The starting design was a 65-residue minibinder set against a carbon-nitrogen hydrolase family protein from Eisenbergiella porci. All structures and binding effects described here were predicted by computer, and none was measured.

Target sequence: MYDIDGLTIGIRICFEVRFPEYFRELYRQGADLGVVCFCDISETDNPDRYELIKAHLRTRAVENVMPVLAVNDAGPFQTAPTAFFDRDGKVLAECRRNETELLVWEVEKLPDTFGQAGRKYVNGRLSLSGQQHVSPCIAQTEGTGG

Starting binder sequence: MKRITISFFQFRSERRRRRRLIVLVIDTDEHEYVLEFFGRHARLLRVPKDEVTYDPDRGRYRVRR

Structure prediction before any mutation:
Amino acid sequence: MYDIDGLTIGIRICFEVRFPEYFRELYRQGADLGVVCFCDISETDNPDRYELIKAHLRTRAVENVMPVLAVNDAGPFQTAPTAFFDRDGKVLAECRRNETELLVWEVEKLPDTFGQAGRKYVNGRLSLSGQQHVSPCIAQTEGTGG
Amino acid sequence: MKRITISFFQFRSERRRRRRLIVLVIDTDEHEYVLEFFGRHARLLRVPKDEVTYDPDRGRYRVRR
Repeated sequence: MYDIDGLTIGIRICFEVRFPEYFRELYRQGADLGVVCFCDISETDNPDRYELIKAHLRTRAVENVMPVLAVNDAGPFQTAPTAFFDRDGKVLAECRRNETELLVWEVEKLPDTFGQAGRKYVNGRLSLSGQQHVSPCIAQTEGTGG
Repeated sequence: MKRITISFFQFRSERRRRRRLIVLVIDTDEHEYVLEFFGRHARLLRVPKDEVTYDPDRGRYRVRR
């Protein structure tokens, strides 16, 4: 985990995208952003694998309410994207496949939507209940933010 | 309140020479950080401002001294 002038960044590598536990750990550690570094290319064109890895990235972002930024080798042929995924798993920016390209993102911390806040609340309890028996998901906190 | 800008690259690795690659640059009002990627390792490093240049032909940044 890195603190970059108040932005907490977690880093993951390549194949870790396939395993939700690695990204859940970033959420548990309070990451504001997950960055995934790939060198994921193939000798033959495999666009189906590219889309599969993209789906993993989208899911990792939405399930953890954590934006994800992926970077990959331009190849050819790429089997993972260079792209930015928001807290709802939406693809906000994506490099053209197989081409070198620069993308720029100006970071902004946005307040949670109702659904995002709800996912964070449940995630905090479900992540712990699988490993430690905790009380039912009945929280008496009324969500006093800050 | 602080402005944080992230530049990220669909980089091009050189198959013949294994080198550490700078694949992402984080620019803040006061600092600049680079993400180095090599093999299965990645790390963020703080670097002096204005000493990082991008080489698009190689798809990487260089730190000038």

The binder's first strand paired through backbone hydrogen bonds with the target segment from Glu101 to Val107, while binder Gln10 made polar contacts with nearby loops. Later binder strands laid hydrophobic side chains against the target's strands, and binder Thr28, His31 and Tyr33 hydrogen-bonded to target Asp5. Each variant was built on, and compared with, the best design so far, called the incumbent. Mutated positions always belong to the binder.

## Variant 1: positions 7 and 10

Alanine in place of Ser7 and asparagine in place of Gln10 gave a better predicted binder. Both residues lay in the first strand, where position 7 only grazed the target before and after. Asn10 kept the hydrogen bonds to target Gln78 and Thr82 and to the backbone of Arg96, Glu99 and Glu101, though it packed less extensively. A shorter amide evidently still suited this polar site, but the contacts did not explain the gain. Both mutations were carried forward.

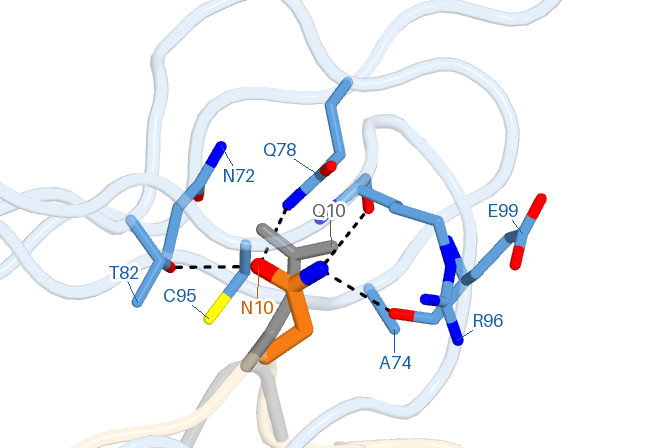
Asparagine in place of Gln10 near target Gln78, Thr82, Arg96 and Glu99, with the old side chain gray, the new one orange and target residues blue. Each close-up shows one of several predicted models, with close polar atoms joined by dashes; some don't hold up in repeat predictions, and the text doesn't count them.

## Variant 2: positions 6, 44 and 61

With leucine in place of Ile6, isoleucine in place of Leu44 and phenylalanine in place of Tyr61, the design was a better predicted binder. Leu6 traded target Leu69 for Leu33 and Phe84 while staying paired with Trp105. Ile44, in the fourth strand, reached target Ile9 and Ile11 as well as Tyr2 and Ile4. Phe61 rested on target Leu102 as the tyrosine had. A closer hydrophobic fit was a plausible reason, though no mutation was tested alone. All three entered the incumbent.

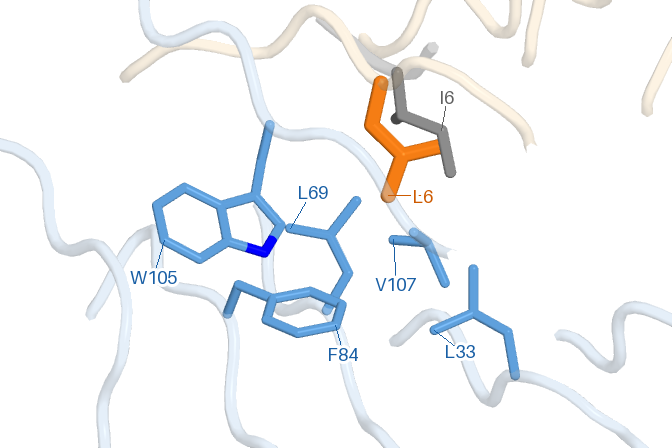
Leucine in place of Ile6, with target Leu33, Leu69, Phe84, Trp105 and Val107.

## Variant 3: positions 12, 42 and 43

Lysine in place of Arg12, glutamine in place of Ala42 and glutamate in place of Arg43 produced a far poorer predicted binder. It could not be placed reliably on the target, so only the old contacts offered clues. Arg12 had hydrogen-bonded to target Thr100, Ala42 had sat against target Ile11, and Arg43 had made little contact. A longer, polar residue may have fitted badly at 42. The incumbent stayed.

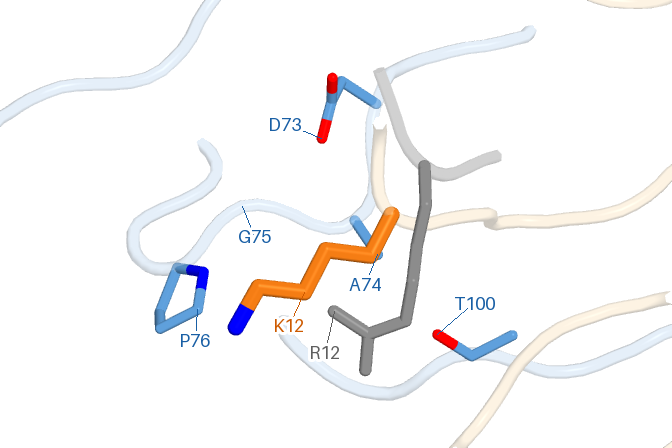
Lysine in place of Arg12, with target Asp73, Gly75 and Thr100.

## Variant 4: positions 3 and 4

A far poorer predicted binder also came from phenylalanine in place of Arg3 and methionine in place of Ile4. Phe3 still touched target Glu108, but lost the arginine's salt bridge to it and the contact with Glu106. Met4 kept its backbone pairing and added contact with target Ile9, which binder Ile44 lost. Removing a positive charge beside two glutamates probably hurt, and neither mutation was kept.

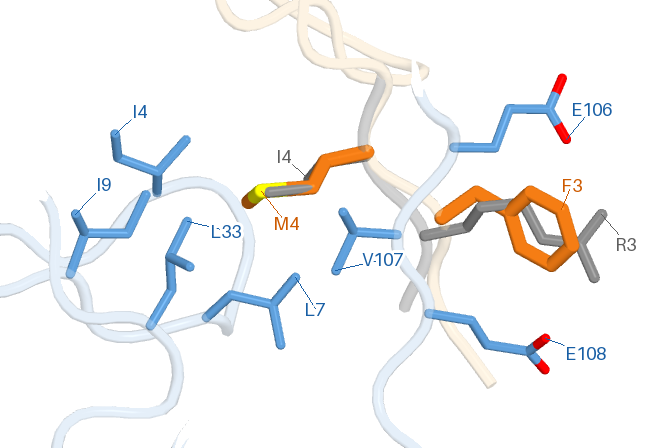
Methionine in place of Ile4 and phenylalanine in place of Arg3, with target Leu7, Ile9, Glu106 and Glu108.

## Variant 5: positions 26 and 33

The variant with alanine in place of Ile26 and glutamate in place of Tyr33 was a far poorer predicted binder, and its position on the target was uncertain. Ile26 had lightly touched target Ile4 and Ile9. Tyr33 had covered target Ile4 and hydrogen-bonded to Asp5. Glutamate offered no ring for packing and would be expected to repel that aspartate. The incumbent was unchanged.

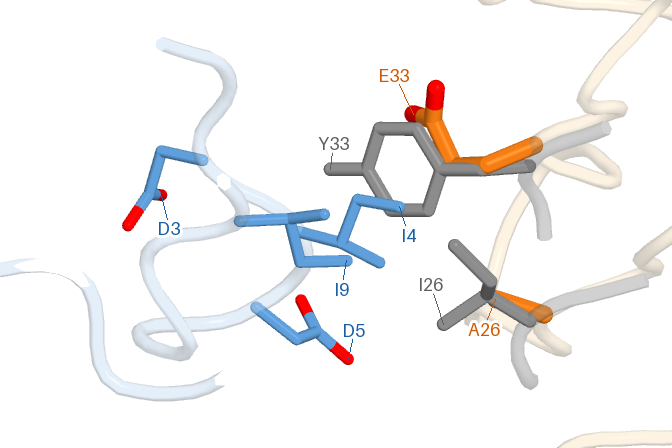
Glutamate in place of Tyr33 and alanine in place of Ile26, with target Ile4, Asp5 and Ile9.

## Variant 6: positions 28 and 30

Aspartate in place of Thr28 and serine in place of Glu30 made a far poorer predicted binder. Thr28, in the second strand, had hydrogen-bonded to target Asp5, whereas Asp28 hardly reached it. Ser30 lost an already faint contact with the same residue. Swapping a hydroxyl donor for a like charge was the likelier cause, and the pair was discarded.

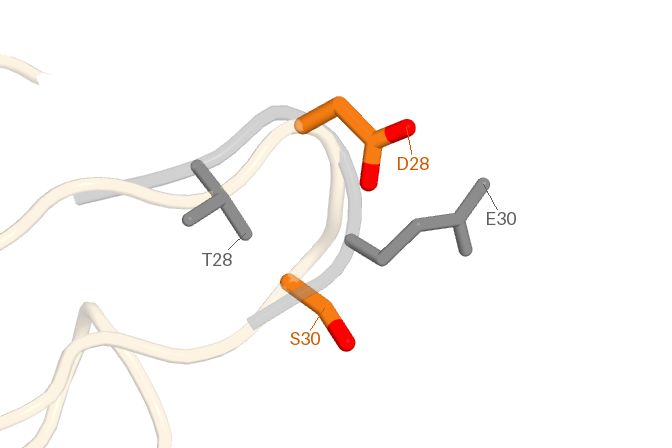
Aspartate in place of Thr28 and serine in place of Glu30, with the old binder laid onto the new pose and no target residue near enough to draw.

## Variant 7: positions 31 and 33

Tyrosine in place of His31, together with leucine in place of Tyr33, yielded a far poorer predicted binder. Tyr31 made no stable target contact, and Leu33 packed against target Ile4 but could not hydrogen-bond to Asp5. Binder Thr28 lost its bond to Asp5 too, suggesting that these donors worked as a group. The incumbent remained.

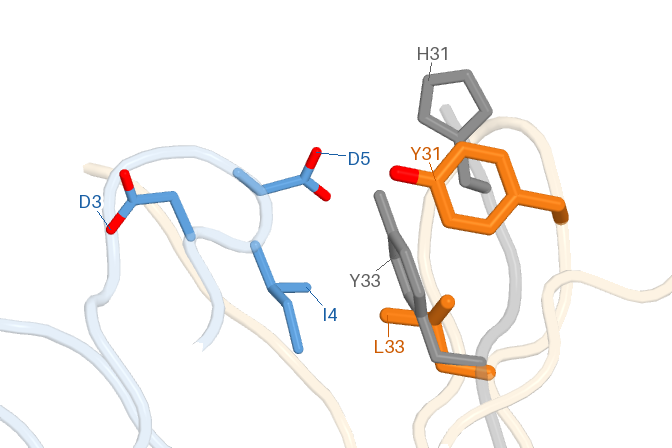
Leucine in place of Tyr33 and tyrosine in place of His31, with target Asp3, Ile4 and Asp5.

## Variant 8: positions 28, 30 and 61

Lysine in place of Thr28, arginine in place of Glu30 and tyrosine in place of Phe61 gave a far poorer predicted binder. No dependable binding arrangement emerged. Tyr61 had been tolerated earlier, so suspicion fell on the two positions beside target Asp5. Opposite charge was apparently not enough there, and threonine's short reach may have mattered more. None of the three was retained.

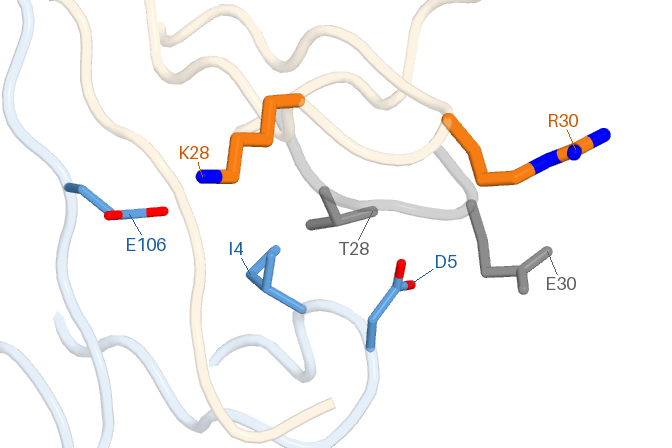
Lysine in place of Thr28 and arginine in place of Glu30, with the variant laid onto the earlier design's pose near target Ile4, Asp5 and Glu106.

## Variant 9: positions 31 and 37

Proline in place of His31 and tyrosine in place of Phe37 led to a poorer predicted binder. Proline cannot donate a hydrogen bond, and both position 31 and binder Thr28 lost their bonds to target Asp5. Tyr37, in the third strand, kept target Ile13, Cys37 and Phe38 but lost Cys39. The weakened grip on Asp5 seemed the likelier cost, and the incumbent stood.

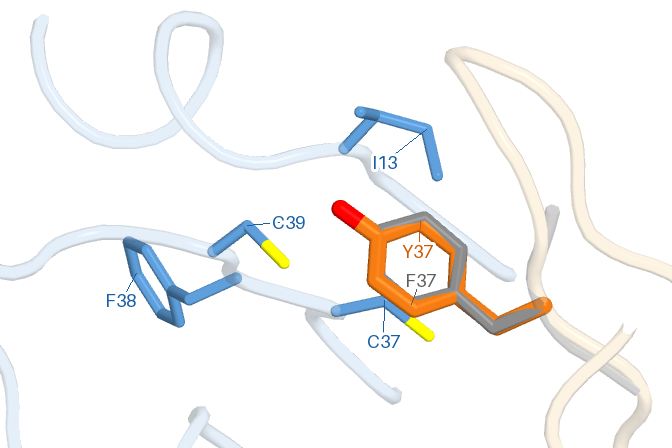
Tyrosine in place of Phe37, with target Ile13, Cys37, Phe38 and Cys39.

## Variant 10: positions 9 and 11

Valine in place of Phe9 and glutamine in place of Phe11 resulted in a better predicted binder. Val9 still packed against target Leu102, and valine generally suits a strand. Gln11, in the following loop, gave up the ring's packing and a backbone bond to target Asn72, keeping the one to Ala74. Meanwhile binder Asn10 gained packing on target Thr82, and Arg12 exchanged its hydrogen bond to target Thr100 for one to the Asn98 backbone. Shedding bulk may have let the loop settle. Both mutations joined the incumbent.

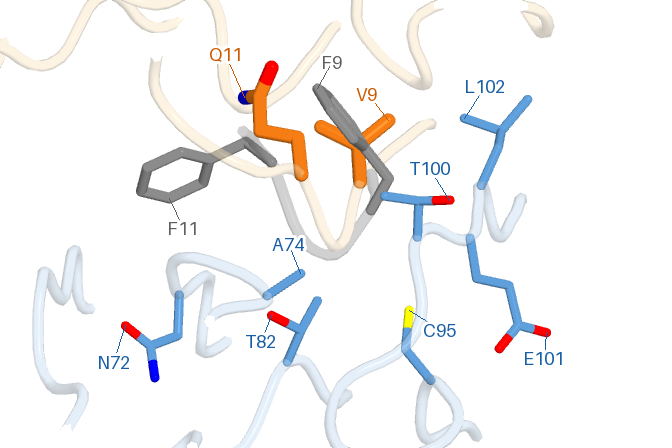
Glutamine in place of Phe11 and valine in place of Phe9, with target Asn72, Ala74 and Leu102.

## Variant 11: positions 8 and 54

With methionine in place of Phe8 and asparagine in place of Tyr54, the result was a far poorer predicted binder. Met8 retained target Leu69 and Leu103 but exchanged Thr82 for Ala83. Asn54, in the fifth strand, scarcely met target Leu102, which the tyrosine had covered. Either ring may have supplied a broad nonpolar face that its replacement lacked. Both mutations were dropped.

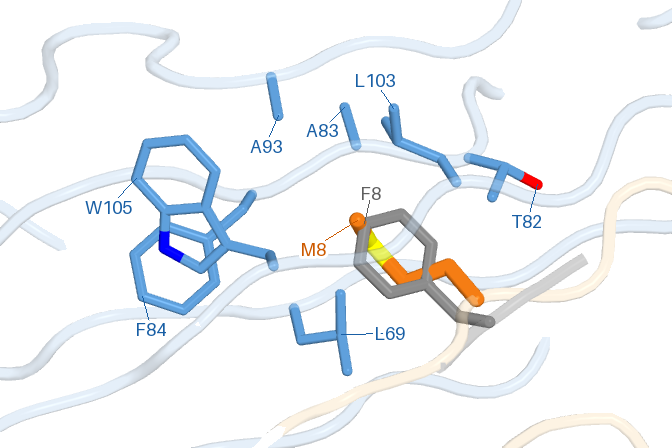
Methionine in place of Phe8, with target Leu69, Thr82, Ala83 and Leu103.

## Variant 12: positions 11, 23 and 44

Histidine in place of Gln11, leucine in place of Val23 and valine in place of Ile44 made for a poorer predicted binder. His11 added contacts with target Asn72 and Asp73, but binder Arg12 lost target Gly75 and Asn98. Leu23 touched target Val71 as before, while the shorter Val44 no longer reached target Ile9 or Ile11. These losses may have outweighed the histidine's gains. The incumbent held.

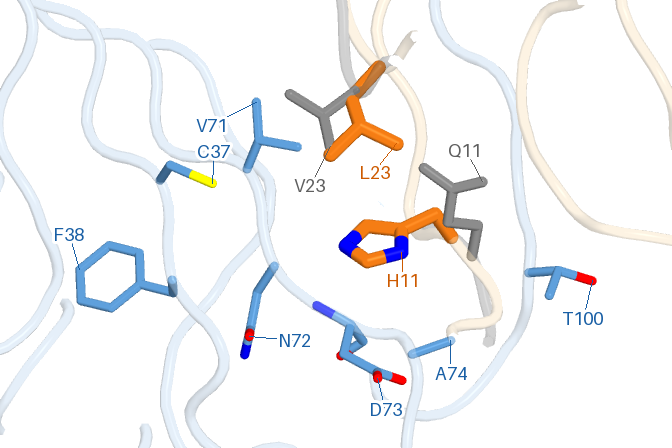
Histidine in place of Gln11 and leucine in place of Val23, with target Val71, Asn72, Asp73 and Ala74.

## Variant 13: positions 6 and 7

The design carrying glutamine in place of Leu6 and proline in place of Ala7 was a far poorer predicted binder. Gln6 stayed paired with target Trp105 but left Phe84 and Val107 for Leu69, putting an amide in nonpolar surroundings. Pro7 hardly touched the target, yet could have strained the pairing strand. Neither went forward.

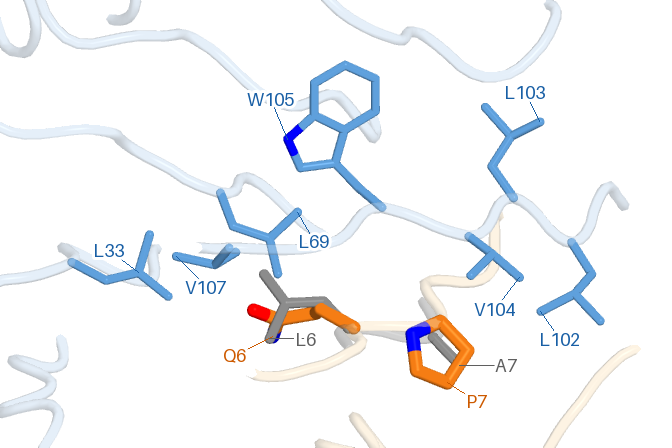
Glutamine in place of Leu6 and proline in place of Ala7, with target Leu69, Leu103, Trp105 and Val107.

## Variant 14: positions 42 and 54

Arginine in place of Ala42 and phenylalanine in place of Tyr54 produced a far poorer predicted binder. Phe54 preserved the contact with target Leu102. Arg42 lost target Ile11 and only brushed Tyr2, while binder His31 lost its bond to target Asp5. As in variant 3, a long polar side chain seemed ill suited to position 42. The incumbent was kept.

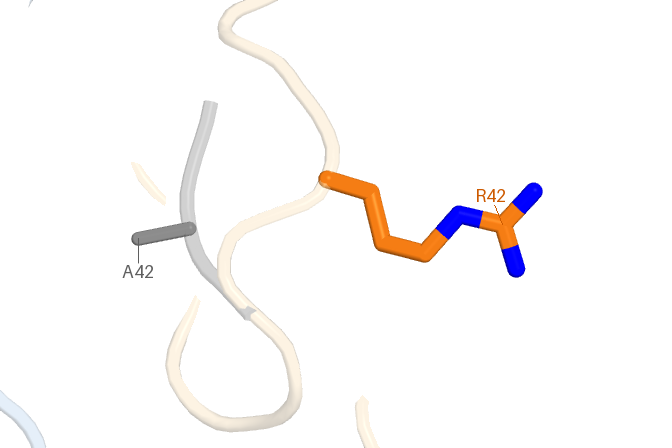
Arginine in place of Ala42, with the old binder laid onto the new pose and no target residue close enough to show.

## Variant 15: positions 7 and 26

A far poorer predicted binder followed from lysine in place of Ala7 and lysine in place of Ile26. Lys7 gained packing on target Val104, but Lys26 left target Ile4 and merely skimmed Asp5. Binder Leu24 also lost target Val35. Together with variant 5, this suggested that position 26 needed a sizeable hydrophobic residue. Both lysines were set aside.

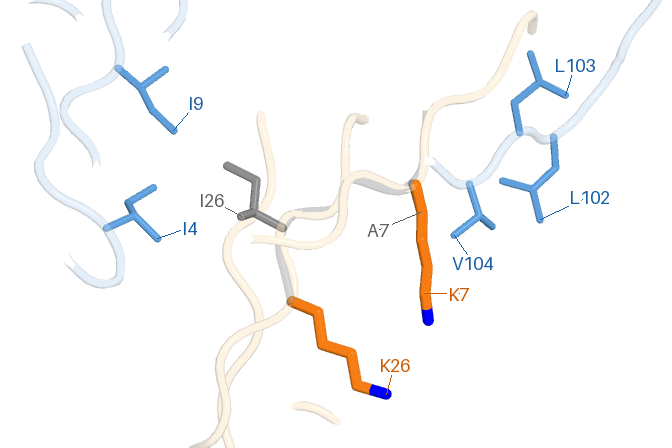
Lysines in place of Ala7 and Ile26, with target Ile4, Ile9 and Val104.

## Variant 16: positions 9 and 35

Tyrosine in place of Val9 and tyrosine in place of Leu35 gave a far poorer predicted binder. Tyr9 still met target Leu102, and Tyr35 still met target Ile11, Val35 and Cys37, so local contacts explained little. Binder Thr28 and His31, however, lost their bonds to target Asp5. Because an aromatic ring had been tolerated at 9, the extra bulk at 35 may have shifted the binder. The incumbent stayed.

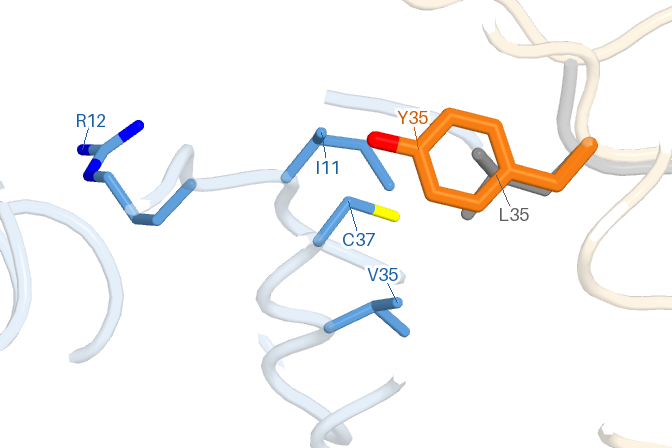
Tyrosine in place of Leu35, with target Ile11, Val35 and Cys37.

## The resulting design

The best design overall was variant 10, a far better predicted binder than the start, with a confidently modelled interface. It carried the mutations to Leu6, Ala7, Val9, Asn10, Gln11, Ile44 and Phe61.

Final binder sequence: MKRITLAFVNQRSERRRRRRLIVLVIDTDEHEYVLEFFGRHARILRVPKDEVTYDPDRGRFRVRR

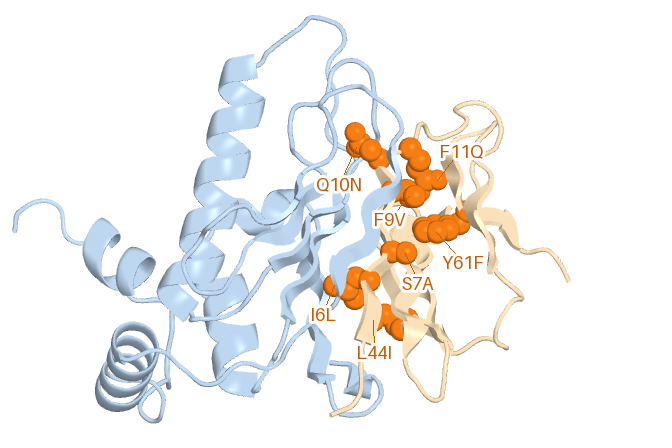
The whole final complex, with the target pale blue, the binder pale orange and side chains that differ from the start as orange spheres.

## What the target wanted

Mutations always came in groups, so preferences at single positions were inferences. The predictions favored a first strand paired with target Glu101 to Val107, carrying hydrophobic Ile4, Leu6 and Phe8. They favored arginine at binder position 3 beside the target's glutamates, a short amide at 10 for the polar site around target Gln78 and Thr82, and glutamine over a ring at 11, next to Arg12.

Across the target's hydrophobic strands, the predictions favored binder Ile26, Leu35, Phe37, a small Ala42 and an Ile44 long enough to reach target Ile9 and Ile11, with Val9, Tyr54 and Phe61 around target Leu102. At target Asp5, they favored the hydrogen-bond donors Thr28, His31 and Tyr33. They weighed against charged replacements for those donors, long polar side chains at hydrophobic positions, proline in the pairing strand and added bulk that might pull the binder away from Asp5.